Designing an antibody against a putative zinc-dependent protease

How can antibody loops cover a surface that mixes oily helical side chains with polar loops, without burying polar groups that have no partner? That is the problem at this site on a putative Zn-dependent protease from Verrucomicrobiota. All structures and binding effects here are computed, and none is measured.

Target: MSDTPAPTVEELYDEASGHVALGELPEAIALYRRCVALQPDHFDSWHALGMALLRHGEVKEAIGAGLMATTLQPNDLLAWTALSQMYVTNKQIAEAEDAKSKARILSLGGKVVK

Starting antibody Fv: VH: EVQLVQSGAEVKKPGSSVKVSCKASGGDFRVSAISWVRQAPGQGLEWMGGIIPALYLTNYAQKFQGRVTITADESTSTAYMELSSLRSEDTAVYYCARRKFEGSSGFIDSWGQGTLVTVSS VL: NFMLTQPHSVSESPGKTVTISCTRSSGTIRSPSVYWYQQRPGSAPTTVIYRGDQRPSGVPDRFSGSIDSSSNSASLTISGLKTEDEADYYCQSRDGTDEPVVFGGGTKLTVL

In silico complex, binder last:
């Protein structure tokens, strides 16, 4: 345990992404959770965690991760698109429409936050 | 502006538990990280753990694993830290702190006023 | 896990510059994981530097942070010292370990 250097967030993220590529979602989710626990402002990990959770069927947790991603990078088109999909899956239509409208603003070259 | 208001000072006997509250006003509580940090008299800051309410994601310092429980109630925008099996060396000021995430800033922008917990027989 | 070592105290005159070091015992110190806090007597801490060298809004630009990879350390530099800068200063680092947040021991800054 203490004999080797602890992995960095980037190393954990890369390992988690490898698990996603192999369809090993529980393993990826566990590593992405470690990533955001160690660096809570790591956008890529929140976004990837949300997508992995959604694919794995954990839609309410996916929404939590999606909310973090859009808070961290409110002008990221894919983050809003993912959040809208999560809300649709959880039958939260009003929230899905709000997220979809933000994605549309961004797709047209606008900004959600200037 | 986020403000954090903590519960009042407590005097506890060894072996008992304490639960300190931290009520946030302002900001979006779900997408905050709330950390708990303590400071014994004349000593430095010591991280105990934290929570991100959006995923109910908790982490704890290894020293406190098994004795500390951090929870959150989104409906009241309140985080809690409970420390069990209290000893005299747990006498400290306990702080909550909020880490903001808007625009990937990722720093603590607000601290509670602190809660003095005194453990004495 | 790792330790962050700071000098116990530093002192300097008003108007001068002081540097407070923060040396990481194992693993590499990295700018995105380094934070600095100021704590005046009787008060809660406040953030003065985040992500190694960034200042929150409202923190004077005479506060700056840097990383020295060769000594595996971070530094907080305060120029144009004022008497109100007299406080305890703590560095903090986060990384991918079982102990995700570590504080340094703190440095008492005296402004003489």
């Amino acid at each position: 345990m203490s004999d080797t250097p602890a992995p960095t967030v980037e190393e954990l993220y890369d390992e988690a992404s490898g698990h996603v590529a192999l369809g090993e979602l529980p393993e990826a989710i566990a590593l992405y959770r470690r990533c955001v626990a160690l660096q809570p402002d790591h956008f890529d990990s929140w976004h990837a965690l949300g997508m992995a959770l959604l694919r794995h069927g954990e839609v309410k947790e996916a929404i939590g991760a999606g909310l973090m991603a859009t808070t961290l990078q409110p002008n990221d088109l894919l983050a809003w698109t993912a959040l809208s999909q999560m809300y649709v899956t959880n039958k939260q239509i009003a929230e899905a429409e709000d997220a979809k409208s933000k994605a549309r603003i961004l797709s047209l070259g606008g900004k959600v936050v200037k | 502006e986020v403000q954090l208001v903590q519960s009042g000072a407590e005097v506890k006997k060894p072996g008992s538990s304490v639960k300190v509250s931290c009520k946030a006003s302002g900001g979006d509580f779900r997408v905050s990280a709330i950390s708990w940090v303590r400071q014994a008299p004349g000593q430095g800051l010591e991280w105990m753990g934290g929570i991100i309410p959006a995923l109910y994601l908790t982490n704890y310092a290894q020293k406190f694993q098994g004795r500390v429980t951090i929870t959150a109630d989104e409906s009241t925008s309140t985080a809690y830290m409970e420390l069990s099996s209290l000893r005299s060396e747990d006498t400290a000021v306990y702080y909550c702190a909020r880490r903001k995430f808007e625009g990937s800033s990722g720093f603590i922008d607000s601290w509670g006023q602190g809660t003095l917990v005194t453990v004495s027989s | 896990n790792f330790m962050l070592t700071q000098p116990h105290s530093v002192s300097e005159s008003p108007g001068k510059t002081v540097t407070i070091s923060c040396t990481r015992s194992s693993g590499t110190i990295r700018s995105p994981s380094v934070y600095w806090y100021q704590q005046r007597p009787g008060s809660a801490p406040t953030t003065v530097i985040y992500r190694g060298d960034q200042r929150p809004s409202g923190v004077p630009d005479r506060f700056s942070g840097s990383i020295d990879s060769s000594s595996n350390s971070a530094s907080l530099t305060i120029s144009g010292l004022k008497t109100e800068d007299e406080a305890d200063y703590y560095c903090q680092s986060r990384d991918g370990t079982d102990e995700p947040v570590v504080f340094g021991g703190g440095t008492k800054l005296t402004v003489l």

Numbering is sequential along each chain. Antibody residues are labelled heavy or light, and all others are the target's. Each variant is built on the best design so far and compared with it.

Q: Alanine goes in place of heavy Gly106, which grazes Asp41, and valine in place of light Pro100, which rests on Leu38. Is the effect on affinity enhancing, neutral or detrimental?

A: Strongly detrimental, by prediction. No reliable bound structure emerges, so contacts cannot explain the loss.

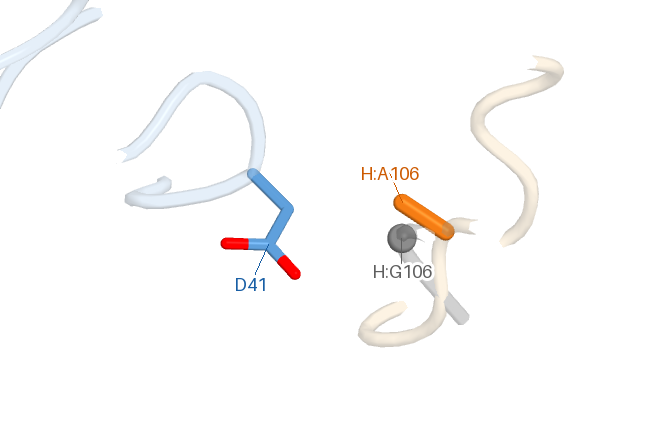
Alanine in place of heavy Gly106 near Asp41, with the old residue gray, the new orange and the target blue. Dashes in these pictures mark polar contacts in a single prediction; the discussion ignores those that don't recur across predictions.

Q: A variant has isoleucine in place of heavy Leu57, arginine for heavy Ser104, glycine for light Arg94 and tyrosine for light Asp95. The originals respectively touch Val36 and Ala37, hydrogen-bond to Leu72, hydrogen-bond to Ala37, and graze Leu38. Claim: it binds better. Agree or disagree?

A: Disagree; predicted binding is far worse. Heavy Ile57 keeps its packing, but heavy Arg104 and light Gly94 lose their hydrogen bonds, a likely cause.

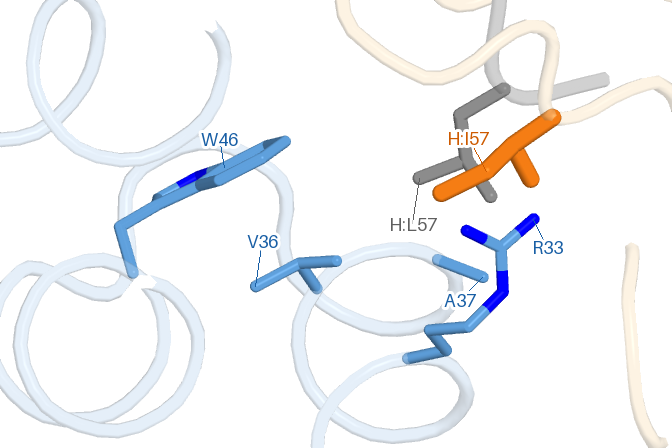
Isoleucine in place of heavy Leu57, near Val36 and Ala37.

Q: Heavy Phe101 lies against Pro40, Asp41, Met68 and Leu72, heavy Glu102 and Gly103 meet Thr71, and light Thr97 touches Ala6. With glutamate, glycine, glutamate and glutamine in their respective places, does binding improve?

A: No, predicted binding declines sharply, with no dependable pose. Putting a charge on a largely oily patch may contribute.

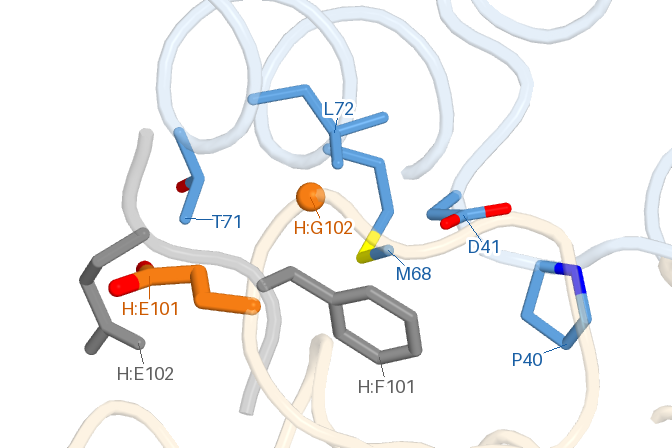
Glutamate and glycine in place of heavy Phe101 and Glu102, overlaid on the earlier pose near Met68, Thr71 and Leu72.

Q: Heavy Val31 touches Leu67, Met68 and Thr71, and heavy Glu102 touches Thr71. How would you classify serine in place of the valine together with tyrosine in place of the glutamate?

A: Strongly detrimental in the model, which finds no convincing complex. Serine may be too small to cover this nonpolar patch, though tyrosine could also be responsible.

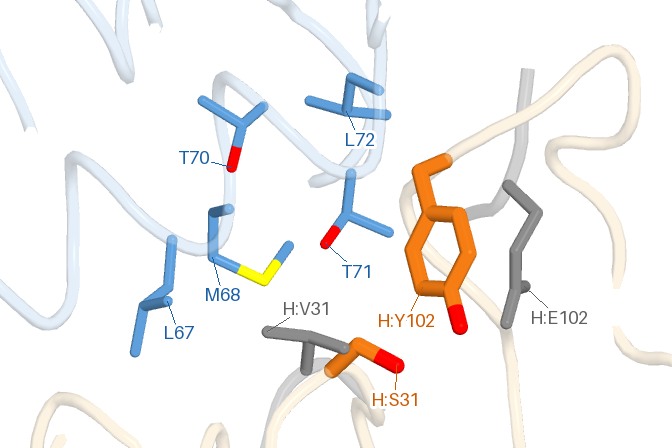
Serine and tyrosine in place of heavy Val31 and Glu102, overlaid on the earlier pose near Leu67, Met68 and Thr71.

Q: Claim: binding benefits from asparagine in place of heavy Glu102, which touches Thr71, plus valine in place of light Pro100, which touches Leu38. Agree or disagree?

A: Disagree; computed binding is far worse and the pose uncertain. Both variants with light Val100 fare badly, but neither isolates it.

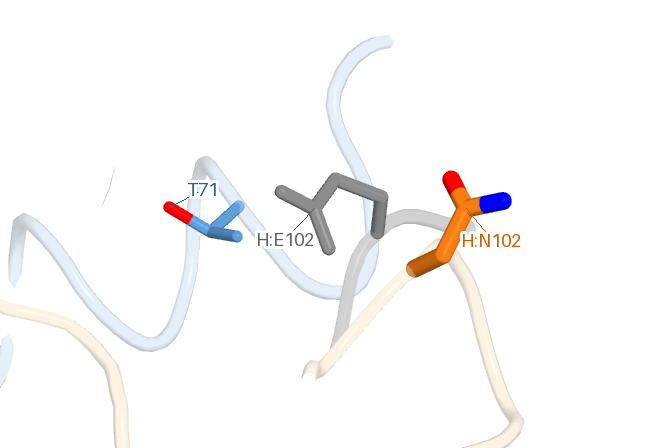
Asparagine in place of heavy Glu102, near Thr71.

Q: Heavy Leu57 covers Val36 and Ala37, and light Asp95 grazes Leu38. With asparagine and tyrosine in their respective places, is binding improved?

A: No, it is predicted to fall steeply. Light Tyr95 still grazes Leu38, while heavy Asn57 loses its hold, suggesting that this spot needs a nonpolar side chain.

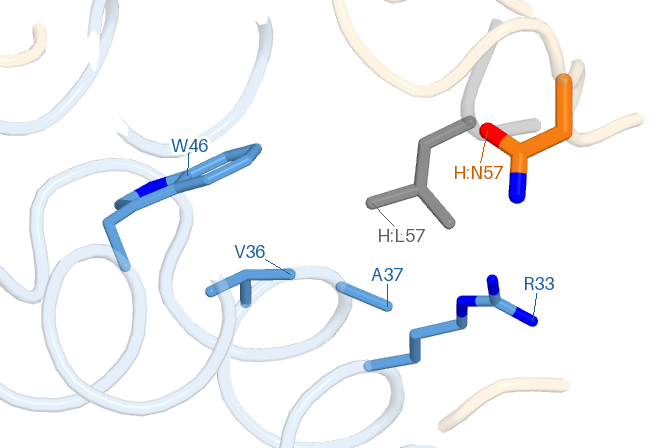
Asparagine in place of heavy Leu57, near Val36 and Ala37.

Q: Isoleucine goes in place of heavy Leu57, on Val36 and Ala37, and asparagine in place of heavy Gly103, whose backbone hydrogen-bonds to Thr71. Enhancing, neutral or detrimental?

A: Enhancing, by prediction, and both mutations carry forward. Heavy Ile57 meets Ala37 and Trp46, heavy Asn103 keeps the backbone bond and reaches Pro74, and the heavy Leu55 backbone gains a hydrogen bond to Arg33. Either mutation may improve the fit.

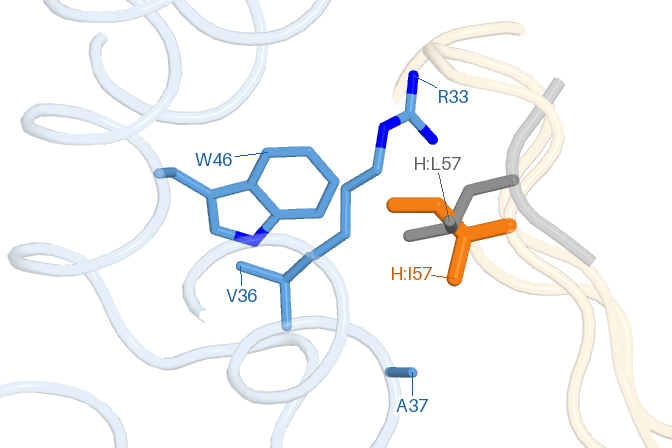
Isoleucine in place of heavy Leu57, near Arg33, Ala37 and Trp46.

Q: Heavy Val31 touches Leu67, Met68 and Thr71, and heavy Ile52 touches Pro40 and Trp46. Claim: tyrosine and leucine in their respective places make a better binder. Agree?

A: Disagree; modelled binding is far worse, without a trustworthy structure. Tyrosine may be too bulky against the helix.

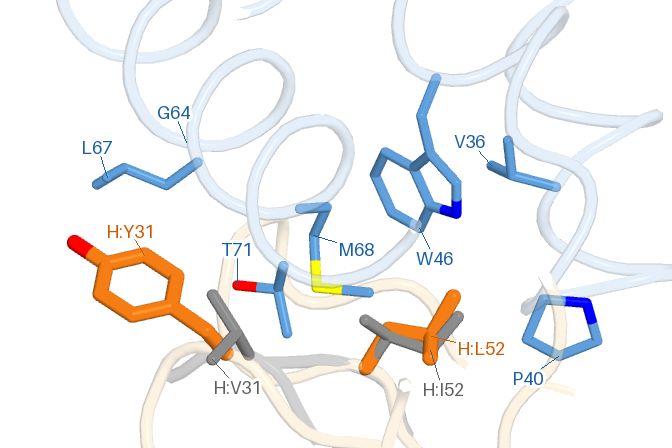
Tyrosine and leucine in place of heavy Val31 and Ile52, near Pro40, Trp46 and Met68.

Q: Heavy Asn103 hydrogen-bonds to Thr71 and touches Pro74, while light Gly96 skims Pro7, Val9 and Leu38. Do lysine and asparagine in their respective places improve binding?

A: No, predicted binding declines. Light Asn96 bonds to the Pro7 backbone and touches Leu38, and heavy Lys103 keeps Pro74. However, the Thr71 bond, the packing of heavy Glu102 and a heavy Ser104 bond to Leu72 vanish, probably outweighing the gains.

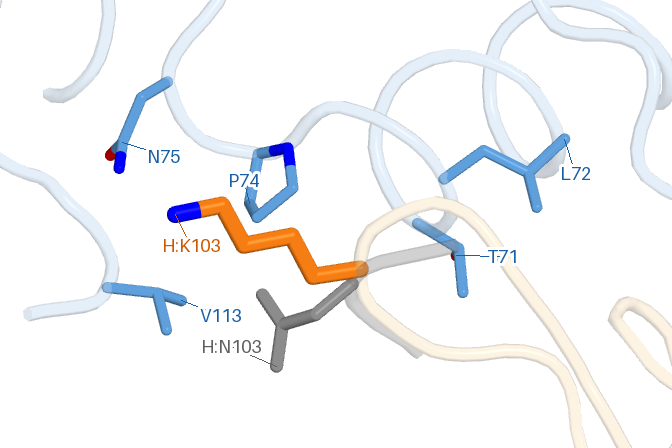
Lysine in place of heavy Asn103, near Thr71, Leu72 and Pro74.

Q: Heavy Phe101 covers the Met68 patch, heavy Ser104 hydrogen-bonds to Leu72, and light Arg94 and Thr97 brush Leu38. Classify the effect of leucine, valine, leucine and tryptophan in their respective places.

A: Strongly detrimental as computed, with no settled pose. Losing the aromatic ring and serine's hydroxyl plausibly contributes.

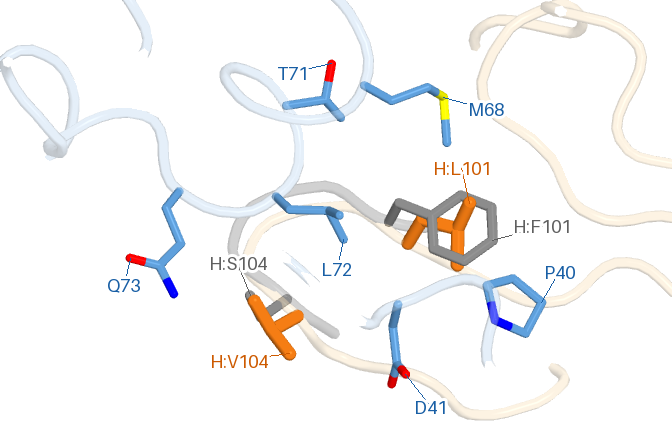
Leucine and valine in place of heavy Phe101 and Ser104, near Met68 and Leu72.

Q: Serine goes in place of light Asp98, which grazes Ala6, Arg34 and Leu38, and proline in place of light Glu99, which has no lasting contact. Claim: this binds better. Agree or disagree?

A: Agree, it is predicted to, and both mutations are kept. Light Ser98 only brushes Ala6 and light Pro99 stays clear, so contacts do not explain the gain. Less negative charge or a stiffer loop might.

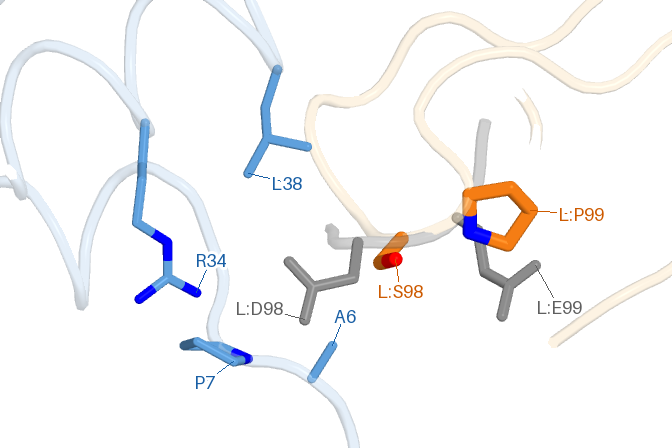
Serine and proline in place of light Asp98 and Glu99, near Ala6, Arg34 and Leu38.

Q: Heavy Ile52, Leu55 and Ile57 surround Trp46, and light Gly96 skims Leu38. Is binding improved with valine, tryptophan, tryptophan and leucine in their respective places?

A: No, expected binding drops greatly, and no credible complex forms. The large rings probably crowd the surface around Trp46.

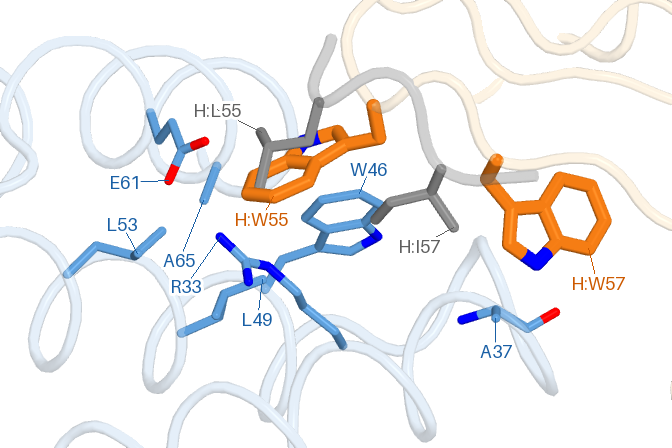
Tryptophans in place of heavy Leu55 and Ile57, near Ala37, Trp46 and Leu49.

Q: Histidine goes in place of heavy Phe101, on the Met68 patch, and leucine in place of heavy Ser104, which hydrogen-bonds to Leu72. Enhancing, neutral or detrimental?

A: Strongly detrimental by prediction, leaving the pose unresolved. Histidine is more polar than phenylalanine and leucine lacks a hydroxyl; either could matter.

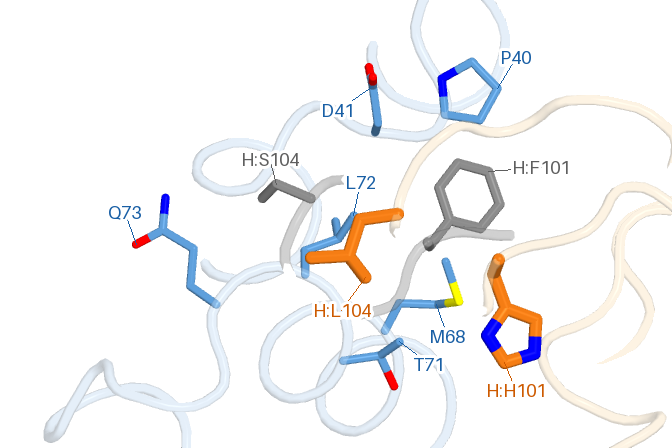
Histidine and leucine in place of heavy Phe101 and Ser104, near Pro40, Met68 and Leu72.

Q: A variant has threonine in place of heavy Val31, now touching Leu67 and Met68. It also has isoleucine for heavy Pro53, threonine for heavy Ser105 and arginine for light Pro32, positions without steady contacts. Claim: it binds better. Agree?

A: Agree, modelled binding is better, and all four carry forward. Light Arg32 forms a salt bridge with Asp41, and heavy Thr31 adds Thr71 to valine's contacts, although heavy Leu55 leaves Ala65 and heavy Asn103 leaves Pro74. The charge pairing is a plausible cause, but is not isolated.

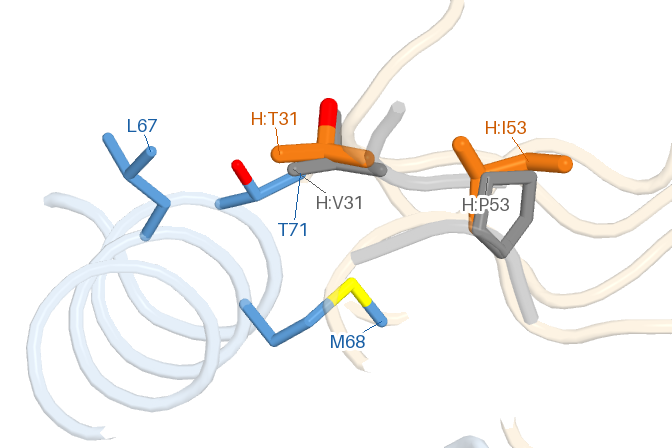
Threonine and isoleucine in place of heavy Val31 and Pro53, with Leu67, Met68 and Thr71.

Q: Heavy Ile52 touches Pro40 and Trp46, heavy Glu102 touches Thr71, heavy Gly106 lacks a steady partner, and light Arg32 pairs with Asp41. Do leucine, asparagine, alanine and isoleucine in their respective places improve binding?

A: No, computed binding declines. Heavy Leu52 adds Val36, heavy Ala106 meets Asp41, and new hydrogen bonds reach Leu72 and Gln73. Losing the salt bridge and most of the hold on Thr71 probably costs more.

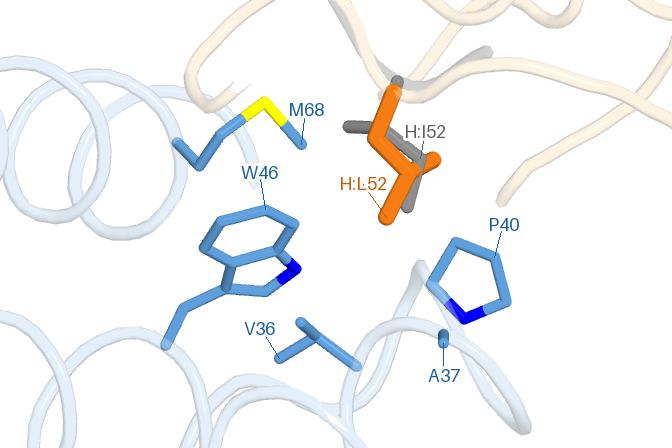
Leucine in place of heavy Ile52, near Val36, Pro40 and Trp46.

Q: Classify tyrosine in place of light Thr97, which grazes Leu38, together with isoleucine in place of light Ser98, now without a stable contact.

A: About neutral in prediction, so neither is kept. Light Tyr97 touches Thr8 and light Ile98 stays free, suggesting that packing at this edge adds little.

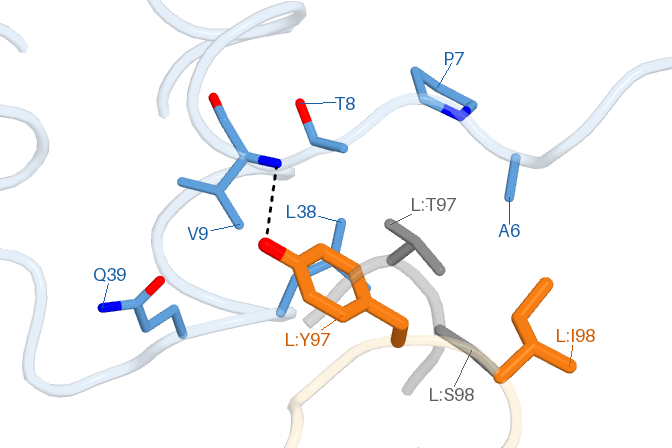
Tyrosine and isoleucine in place of light Thr97 and Ser98, near Thr8 and Leu38.

The best design overall carries heavy Thr31, Ile53, Ile57, Asn103 and Thr105, with light Arg32, Ser98 and Pro99. It has a confidently modelled interface and is predicted to bind far better than the start.

Final design: VH: EVQLVQSGAEVKKPGSSVKVSCKASGGDFRTSAISWVRQAPGQGLEWMGGIIIALYITNYAQKFQGRVTITADESTSTAYMELSSLRSEDTAVYYCARRKFENSTGFIDSWGQGTLVTVSS VL: NFMLTQPHSVSESPGKTVTISCTRSSGTIRSRSVYWYQQRPGSAPTTVIYRGDQRPSGVPDRFSGSIDSSSNSASLTISGLKTEDEADYYCQSRDGTSPPVVFGGGTKLTVL

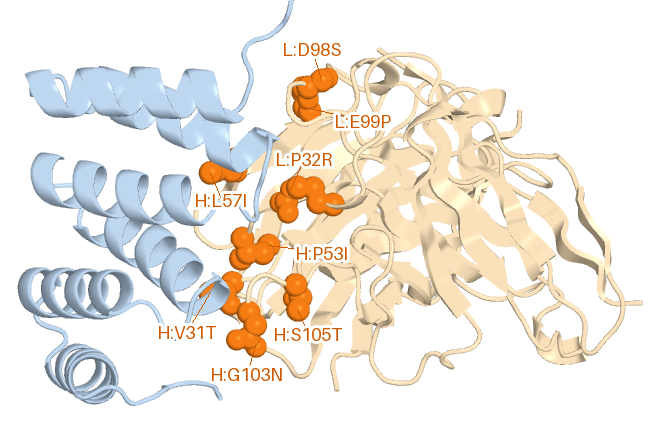
The final complex, with the target pale blue, the antibody pale orange and the mutated side chains as orange spheres.

The predictions favor medium-sized aliphatic side chains at heavy 52, 55 and 57 around Trp46 and Ala37, and a compact, branched one at heavy 31 against Leu67 and Met68. They favor phenylalanine at heavy 101 among Pro40, Met68 and Leu72, with heavy Asn103 and Ser104 hydrogen-bonding to the backbone of Thr71 and Leu72. Positive charge appears to suit Asp41, which pairs with light Arg32 and heavy Arg99 in the final model.

They disfavor bulky rings around Trp46, a polar residue at heavy 57, much smaller or larger residues at heavy 31, and changes that loosen heavy 101 to 104 from the target. Because every variant combines mutations, each of these preferences remains an inference.